# Mutating a nanobody against TehB

The target is the putative S-adenosyl-L-methionine-dependent methyltransferase TehB from Gammaproteobacteria.

Target sequence: MSHIVIPSHWRVKRSTPFFTKDNIPPSLLTHHNTAEGIYGQICVMQGTVIFYGFADEQATEPEKRIVINAGEFAVSPPQYWHRVELSEDAQFNINFWSEKDHEGSKVMQQSKIHNQPIENLFEDTDR

Starting nanobody, numbered sequentially along its chain: QVQLQESGGGLVQAGGSLRLSCAASGFTVSKNPVGWYRQAPGKEREFVAWIFHNGITNYADSVKGRFTISRDNAKNTVYLQMNSLKPEDTAVYYCARMGDALTGDYGYWGQGTQVTVSS

Computed backbone of the complex, before any changes:
């Protein structure tokens, strides 16, 4: 298996509600990543979500493009810069996985270069 | 070898209830997202419900409050309790394990079980 396999001892630290084009946080549509030790699992229920991965925060051209159709998921490794695009009918959520003893409440951050404010979806932020 | 076997479909009057079962083998329902889709004649396959390994559930708006997805990890089985059934719930119901888009391991589906709701 060439993909990231979620081991049996990992747990979902957080899960988002379902997102559509009408309620998706803008931060997911620009460069963002997950915290150290946090894997992001994008799960698509309807439509299509396109995942764009970047070599670093400054990159404007993606190094990776993954089409995630209904009934599929893709896993983004910790600290990997990426963004998504949605089809008109897309519906998906994100599960954030970690080892059971993972410390810290923050699961993702937005690029300061390709930025929009990170919305408080999963945790009480320190603002 | 992944297999999903649905059971529990049948004919029921509107307002009635059915419980569908999906017995899984070749993977563990406690560690993989598993759910239900349905397909009525002449329509596209439609999302119904998912249960994730952590017990989080998601439902299509059309079934919220009427359907409940659950699982029994010891039996490696996922259930769909369908209450307050309507004629528009008539469809073939498919159990599915979510696929991994990175590997091209598309979603794995059962053979389906027919649910018919008479008015």
């Amino acid at each position: 298996m060439s993909h990231i396999v979620i081991p049996s001892h990992w747990r979902v630290k957080r899960s988002t509600p379902f997102f559509t084009k009408d309620n998706i946080p803008p931060s997911l549509l620009t460069h963002h990543n997950t915290a150290e030790g946090i894997y992001g699992q994008i799960c698509v229920m309807q439509g299509t979500v396109i995942f764009y991965g970047f070599a670093d925060e400054q990159a404007t051209e993606p190094e990776k493009r993954i089409v995630i159709n209904a009934g599929e998921f893709a896993v983004s490794p910790p600290q990997y810069w990426h963004r998504v695009e949605l089809s008109e009918d897309a519906q998906f959520n994100i599960n954030f996985w970690s080892e059971k003893d993972h410390e810290g409440s923050k699961v993702m951050q937005q690029s300061k270069i390709h930025n929009q404010p990170i919305e408080n979806l999963f945790e009480d932020t320190d603002r | 070898q992944v297999q999903l076997q649905e059971s529990g479909g049948g004919l029921v009057q509107a307002g009635g209830s059915l419980r569908l079962s999906c017995a899984a083998s070749g993977f563990t329902v406690s560690k993989n997202p598993v759910g239900w889709y349905r397909q009525a004649p002449g329509k596209e396959r439609e999302f119904v419900a998912w249960i994730f390994h952590n017990g989080i559930t998601n439902y299509a708006d059309s079934v919220k409050g009427r359907f409940t997805i659950s699982r029994d990890n010891a039996k490696n089985t996922v259930y769909l309790q369908m209450n307050s059934l309507k004629p528009e719930d008539t469809a073939v119901y498919y159990c599915a394990r979510m696929g991994d888009a990175l590997t091209g391991d598309y979603g794995y589906w059962g053979q389906g079980t027919q649910v018919t709701v008479s008015s």

Every structure and binding effect described here is computed rather than measured.

## p.His53Tyr and p.Met98Tyr

The binder's His53, in CDR2, rests against target Val12 and Trp97. Its Met98, in CDR3, touches target Cys43 and Gly71 through Phe73. With tyrosine at both positions, does the binder hold on any differently?

Prediction: Not really, so the starting design remains the running best. Tyr53 keeps its contacts and adds a hydrogen bond to target Gln41, while Tyr98 loses target Phe73. Gain and loss may cancel.

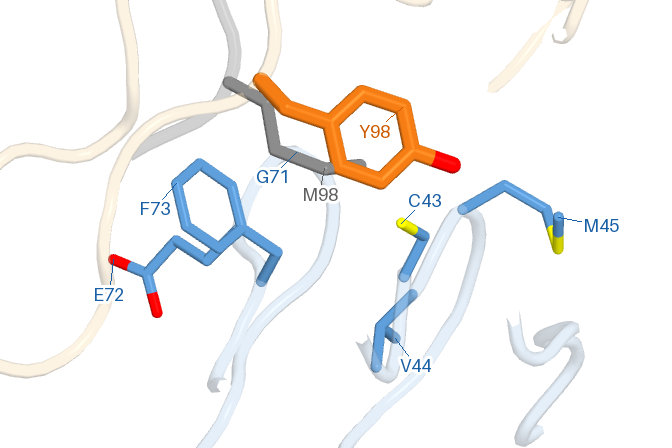
p.Met98Tyr near target Cys43, Glu72 and Phe73, with the old side chain gray, the new one orange and target residues blue. Dashes in these pictures mark polar contacts in a single prediction; the discussion ignores those that don't recur across predictions.

## p.Lys31Ser, p.Phe52Val and p.Gly99Leu

Binder Lys31, in CDR1, grazes target Ser8, and Phe52 packs against target Cys43 and Met45. Gly99 forms backbone-to-backbone hydrogen bonds with target Gly71 and Phe73. Would these mutations be a step backward?

Prediction: Yes, binding worsens greatly. No reliable binding pose emerges. Leucine may crowd the backbone pairing, or valine may leave a hydrophobic gap.

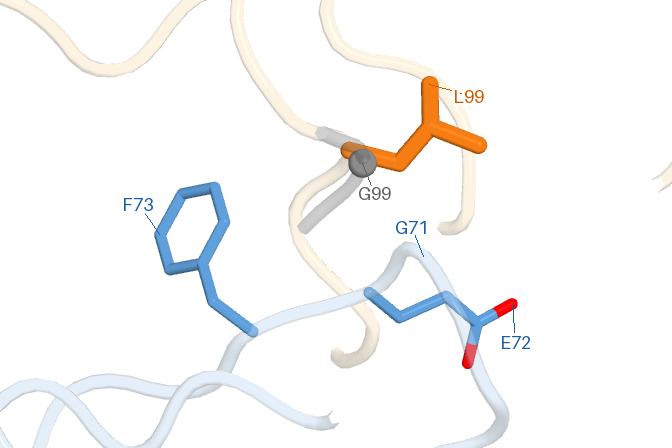
p.Gly99Leu beside target Gly71, Glu72 and Phe73.

## p.Pro33Leu and p.Asn58Asp

Binder Pro33, in CDR1, has no steady target contact, while Asn58, in CDR2, lies against target Phe18. Is this variant better, worse or equivalent?

Prediction: A much worse binder. Its placement is uncertain. Losing proline could loosen CDR1, and aspartate's charge could be costly beside a nonpolar ring.

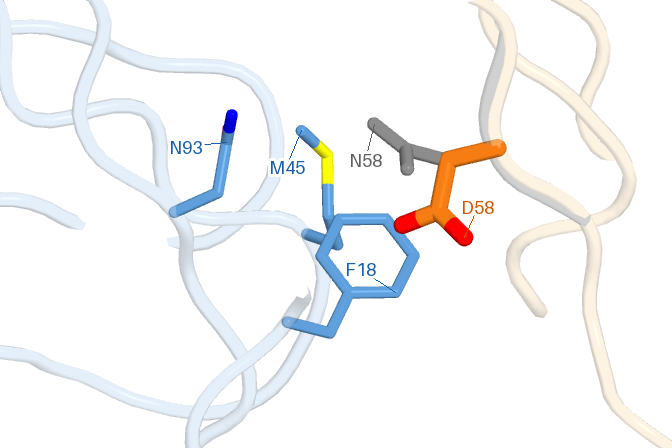
p.Asn58Asp, laid onto the earlier pose, near target Phe18, Met45 and Asn93.

## p.Met98Val, p.Gly99Ile and p.Asp100Leu

Binder Met98 and Gly99 engage the target's Gly71–Phe73 stretch. Asp100 touches target Phe73 and hydrogen-bonds to His3. If the binder carried these mutations, would binding get stronger?

Prediction: No, it would weaken sharply. The new contacts cannot be assigned with confidence. Consecutive branched side chains may keep CDR3 from lying along the target's backbone.

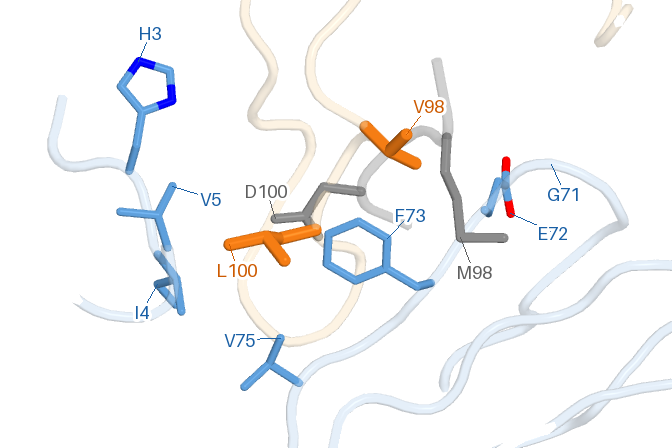
p.Asp100Leu and p.Met98Val near target His3, Gly71 and Phe73.

## p.Gly99Asp, p.Asp100Asn and p.Gly107Ala

Binder Gly99 pairs with the target's backbone, Asp100 meets target His3 and Phe73, and Gly107 brushes target Gly71. Does swapping them change the binder's hold?

Prediction: Yes, it loses much of its hold. No dependable complex results. Replacing either glycine could restrict the shapes CDR3 can adopt, though no mutation is isolated here.

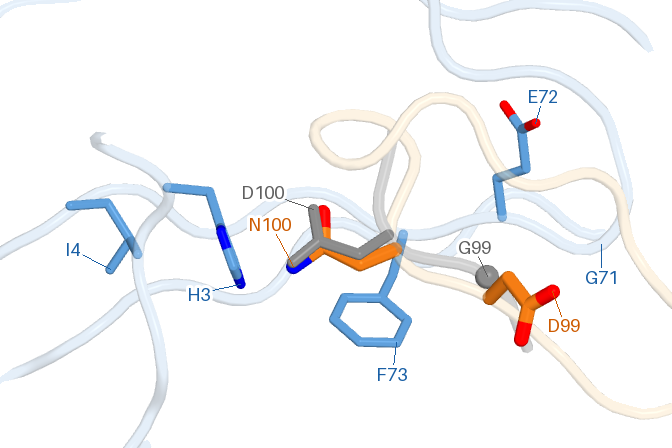
p.Gly99Asp and p.Asp100Asn near target His3, Glu72 and Phe73.

## p.His53Phe, p.Ala101Arg and p.Leu102Ser

Binder His53 touches target Val12 and Trp97. In CDR3, Ala101 meets target Ile68 and Glu72 and pairs with the Phe73 backbone, while Leu102 contacts target His3 and Ile66. Would this variant be a step backward?

Prediction: No, a large step forward, and it becomes the running best. Arg101 keeps alanine's contacts, adding a salt bridge to target Glu72 and a hydrogen bond to the Val67 backbone. Ser102 touches target Ala74 and bonds to the Val75 backbone. Phe53 retains target Trp97, and binder Pro33, Asn54 and Ile56 gain packing.

Complementary charge and extra hydrogen bonds plausibly anchor CDR3, but the mutations share the credit.

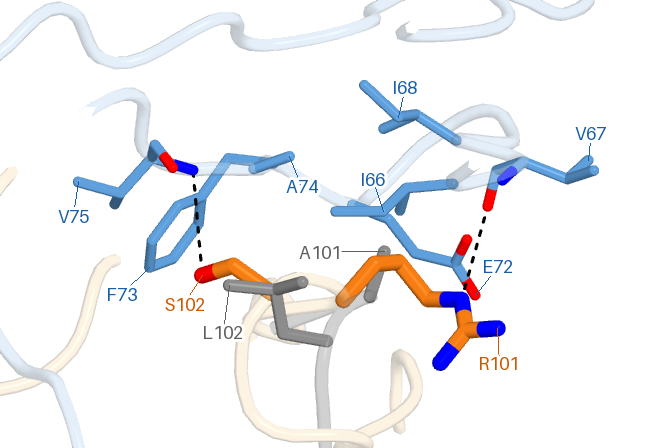
p.Ala101Arg and p.Leu102Ser near target Val67, Glu72 and Val75.

## p.Arg97Asp, p.Gly99Met and p.Ser102Tyr

In the binder's CDR3, Arg97 skims target Gly71, Gly99 bonds to target Gly71 and Phe73, and Ser102 engages target Ala74 and Val75. Do these mutations make a better, worse or equivalent binder?

Prediction: A far worse binder. It has no trustworthy pose. Added bulk near the target's backbone, or the charge reversal, may disrupt the loop.

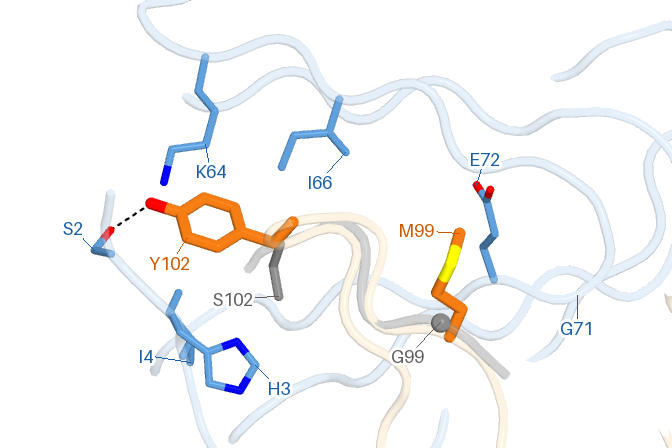
p.Ser102Tyr and p.Gly99Met near target Ile4, Ile66 and Glu72.

## p.Ile56Asp, p.Tyr59Trp and p.Gly99Lys

In CDR2, Ile56 rests on target Val12 and Tyr59 grazes target Phe18. Binder Gly99 supplies backbone pairing. Would this variant bind more strongly?

Prediction: No, much more weakly. Asp56 and Trp59 keep the same neighbors. Lys99 gains a salt bridge to target Glu72 and keeps the Phe73 bond, but loses the Gly71 bond. Framework Tyr37 also loses its bond to target Met45. An extra charge pair apparently cannot offset a poorer fit.

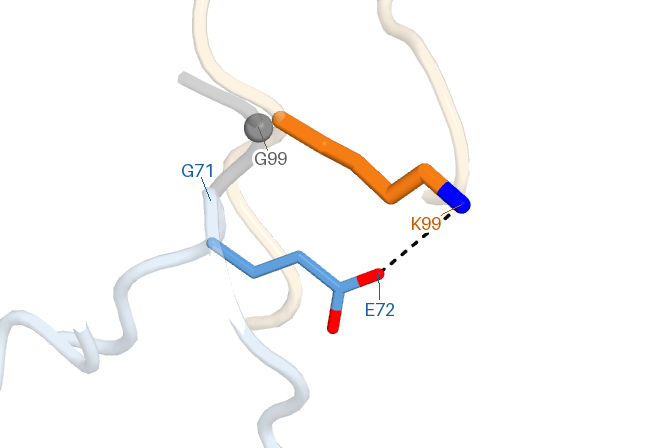
p.Gly99Lys beside target Gly71 and Glu72.

## p.Phe52Leu and p.Asp100Met

Binder Phe52 now contacts target Cys43, and Asp100 contacts target Phe73. With leucine and methionine there, is the hold any different?

Prediction: Yes, it is far looser. The binder shifts, with Leu52 on target Phe18 and Met100 among target Ile4, Val5, Phe73 and Val75. Binder Pro33, Trp50 and Asn54 lose contacts, suggesting that the new hydrophobic packing comes at the expense of the wider fit.

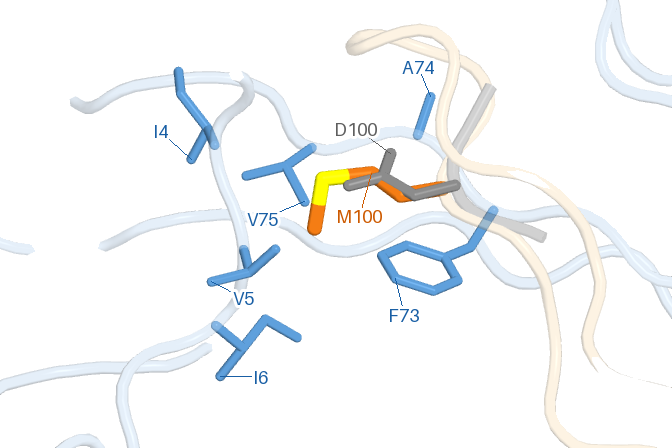
p.Asp100Met near target Ile4, Val5, Phe73 and Val75.

## p.Pro33Tyr and p.Met98Asn

Binder Pro33 touches target Phe73, while Met98 spans target Cys43, Met45 and Gly71 through Phe73. Would replacing them set the binder back?

Prediction: Yes, binding worsens. Tyr33 keeps target Phe73 and hydrogen-bonds to Gln41, but Asn98 reaches only target Gly71. Short, polar asparagine probably covers this largely nonpolar patch less well than methionine.

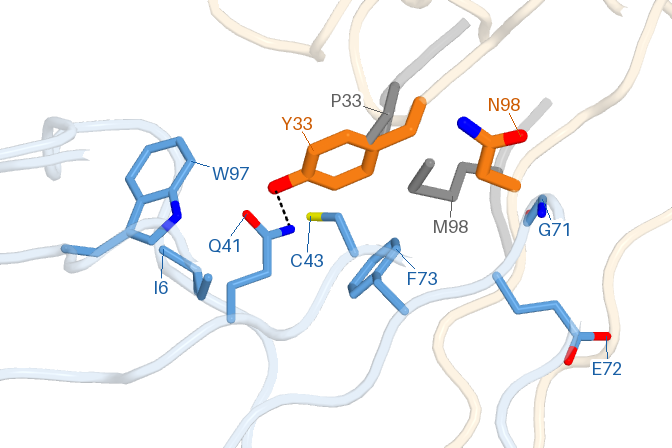
p.Met98Asn and p.Pro33Tyr near target Gln41, Cys43 and Phe73.

## p.Ile56Leu and p.Asp100Asn

Binder Ile56 lies against target Val12, and Asp100 against target Phe73. Is this variant better, worse or equivalent?

Prediction: A better binder, and the new running best. Leu56 only brushes target Ser15 and Asn95, while Asn100 stays on target Phe73. The contacts do not explain the gain, although a neutral amide may be easier to bury than a charged carboxylate.

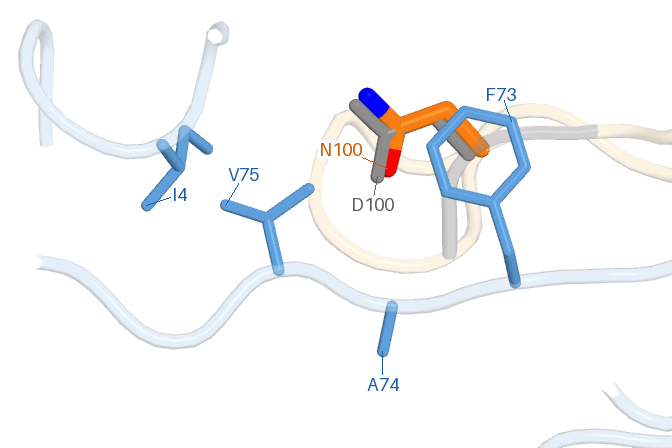
p.Asp100Asn near target Ile4, Phe73 and Val75.

## p.Asn54Leu and p.Asn100Asp

Binder Asn54, in CDR2, touches target Trp97, and Asn100 touches target Phe73. Would these mutations strengthen binding?

Prediction: No, it would weaken greatly. Leu54 leaves target Trp97 and scarcely reaches Val12, while Asp100 retains target Phe73. The result fits a penalty for restoring the charge, though leucine may also contribute.

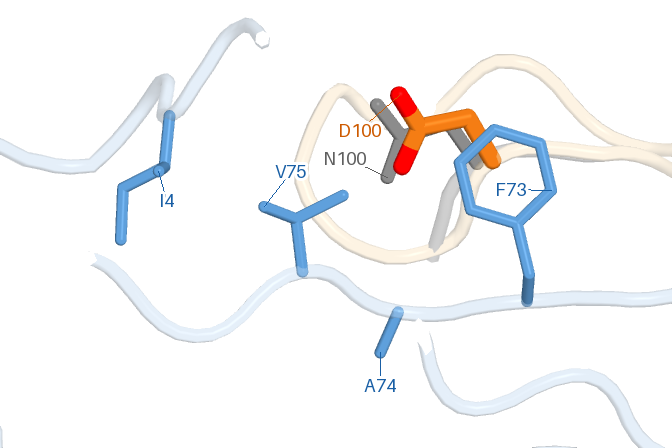
p.Asn100Asp near target Ile4, Phe73 and Val75.

## p.Phe53Val, p.Gly99Thr and p.Ser102Arg

Binder Phe53 meets target Trp97, Gly99 pairs with the target's backbone, and Ser102 touches target Ile4 and bonds to Val75. Does this variant hold on differently?

Prediction: Yes, far less well. The pose moves, although Val53 contacts target Val12 and Trp97 and Thr99 preserves the backbone pairing. Arg102 loses serine's contacts and only grazes target Ile66. Larger side chains at 99 and 102 may displace CDR3.

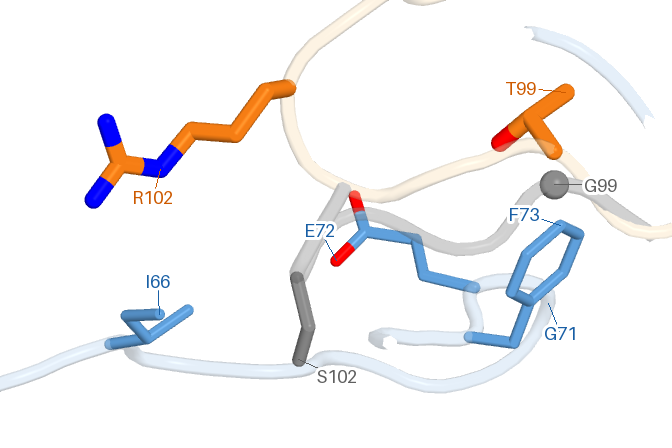
p.Ser102Arg and p.Gly99Thr near target Ile66 and Phe73, with the old binder laid onto the new pose.

## p.Asn54Gly, p.Asn100Arg and p.Ser102Ala

Binder Asn54 rests on target Trp97 and Asn100 on target Phe73, while Ser102 engages target Ile4 and Val75. Would this variant be a step backward?

Prediction: Yes, a large one. Arg100 stays on target Phe73, but Gly54 and Ala102 have no steady partners. Losing serine's hydrogen-bonding hydroxyl and putting a charge at 100 are both plausible costs.

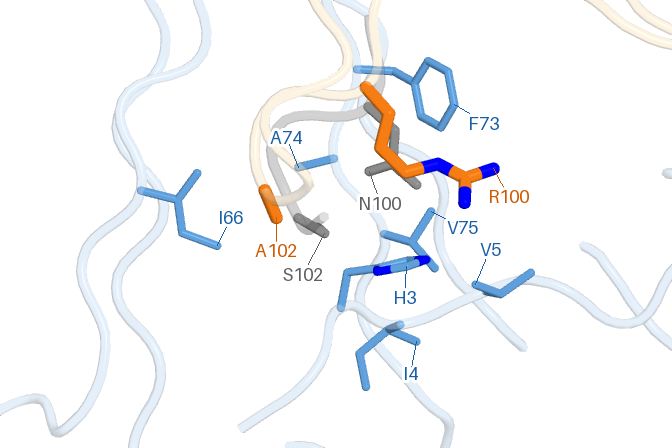
p.Asn100Arg and p.Ser102Ala near target Ile4, Phe73 and Val75.

## p.Phe53Tyr, p.Leu56Gly and p.Asn100Arg

Binder Phe53 contacts target Trp97, Leu56 skims target Ser15 and Asn95, and Asn100 meets target Phe73. Is the mutated binder better, worse or equivalent?

Prediction: Far worse. With no convincing pose, contacts cannot say why. Arginine may suit the nonpolar surroundings poorly, or glycine may make CDR2 too flexible.

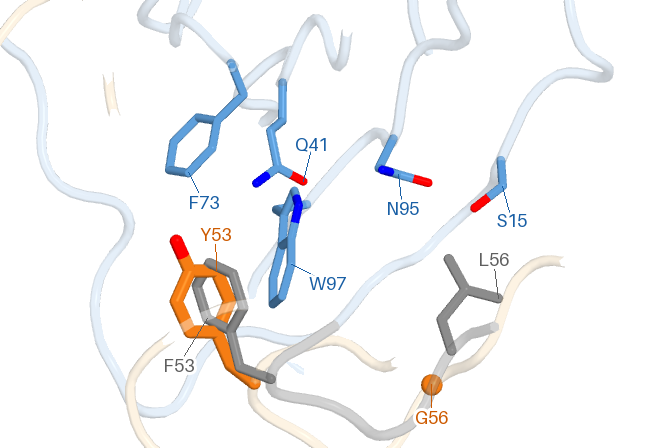
p.Phe53Tyr and p.Leu56Gly near target Ser15, Asn95 and Trp97.

## p.Asn54Phe and p.Thr103Ser

Binder Asn54 touches target Trp97, while Thr103, in CDR3, brushes target Ile4 and Val5. With these mutations, would binding get stronger?

Prediction: No, it would stay about the same, and the running best stands. Phe54 lies against target Val12, Arg14 and Ser15, and Ser103 grazes target Ser2 and His3. New packing by binder Phe54 and Phe52 may balance contacts lost by Phe47, Arg101 and Gly107.

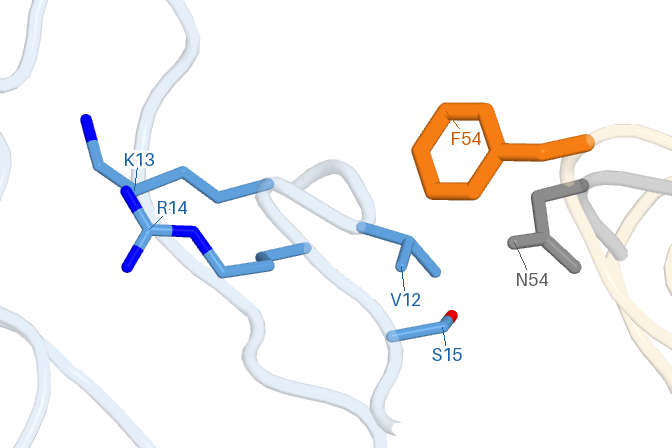
p.Asn54Phe near target Val12, Arg14 and Ser15, with the old binder laid onto the new pose.

## What does this target want from a binder?

The best design overall carries p.His53Phe, p.Ile56Leu, p.Asp100Asn, p.Ala101Arg and p.Leu102Ser. It has a confidently modelled interface and is predicted to bind far better than the start.

Final sequence: QVQLQESGGGLVQAGGSLRLSCAASGFTVSKNPVGWYRQAPGKEREFVAWIFFNGLTNYADSVKGRFTISRDNAKNTVYLQMNSLKPEDTAVYYCARMGNRSTGDYGYWGQGTQVTVSS

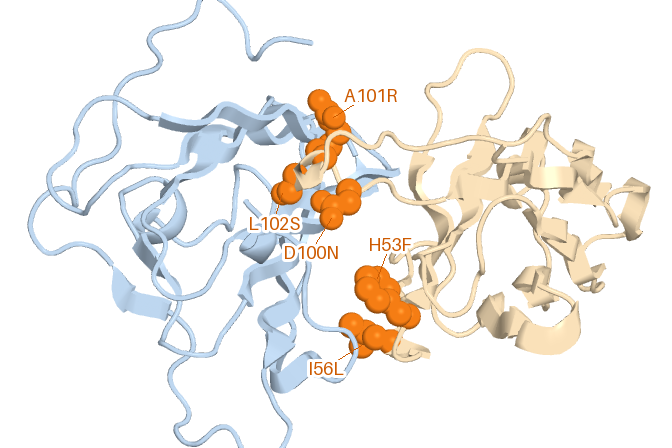
The final complex, with the target pale blue, the binder pale orange and side chains that differ from the start as orange spheres.

The predictions favor a CDR3 fitted closely along target Gly71 through Val75. That means long, nonpolar Met98, tiny Gly99 for backbone pairing, and neutral Asn100 against target Phe73. Positive Arg101 complements target Glu72, and Ser102 offers a small hydrogen-bonding partner for the target's Val75 backbone.

They also favor keeping the binder's aromatic support: Tyr37, Phe47 and Trp50 around target Met45, Phe52 on target Cys43, and Phe53 on target Trp97.

The predictions argue against charge at binder position 100, a short polar residue at 98, and replacing Phe52 or Ser102. Every variant lacking Gly99 is predicted to bind far worse. Because the mutations always come in groups, these single-position preferences remain inferences.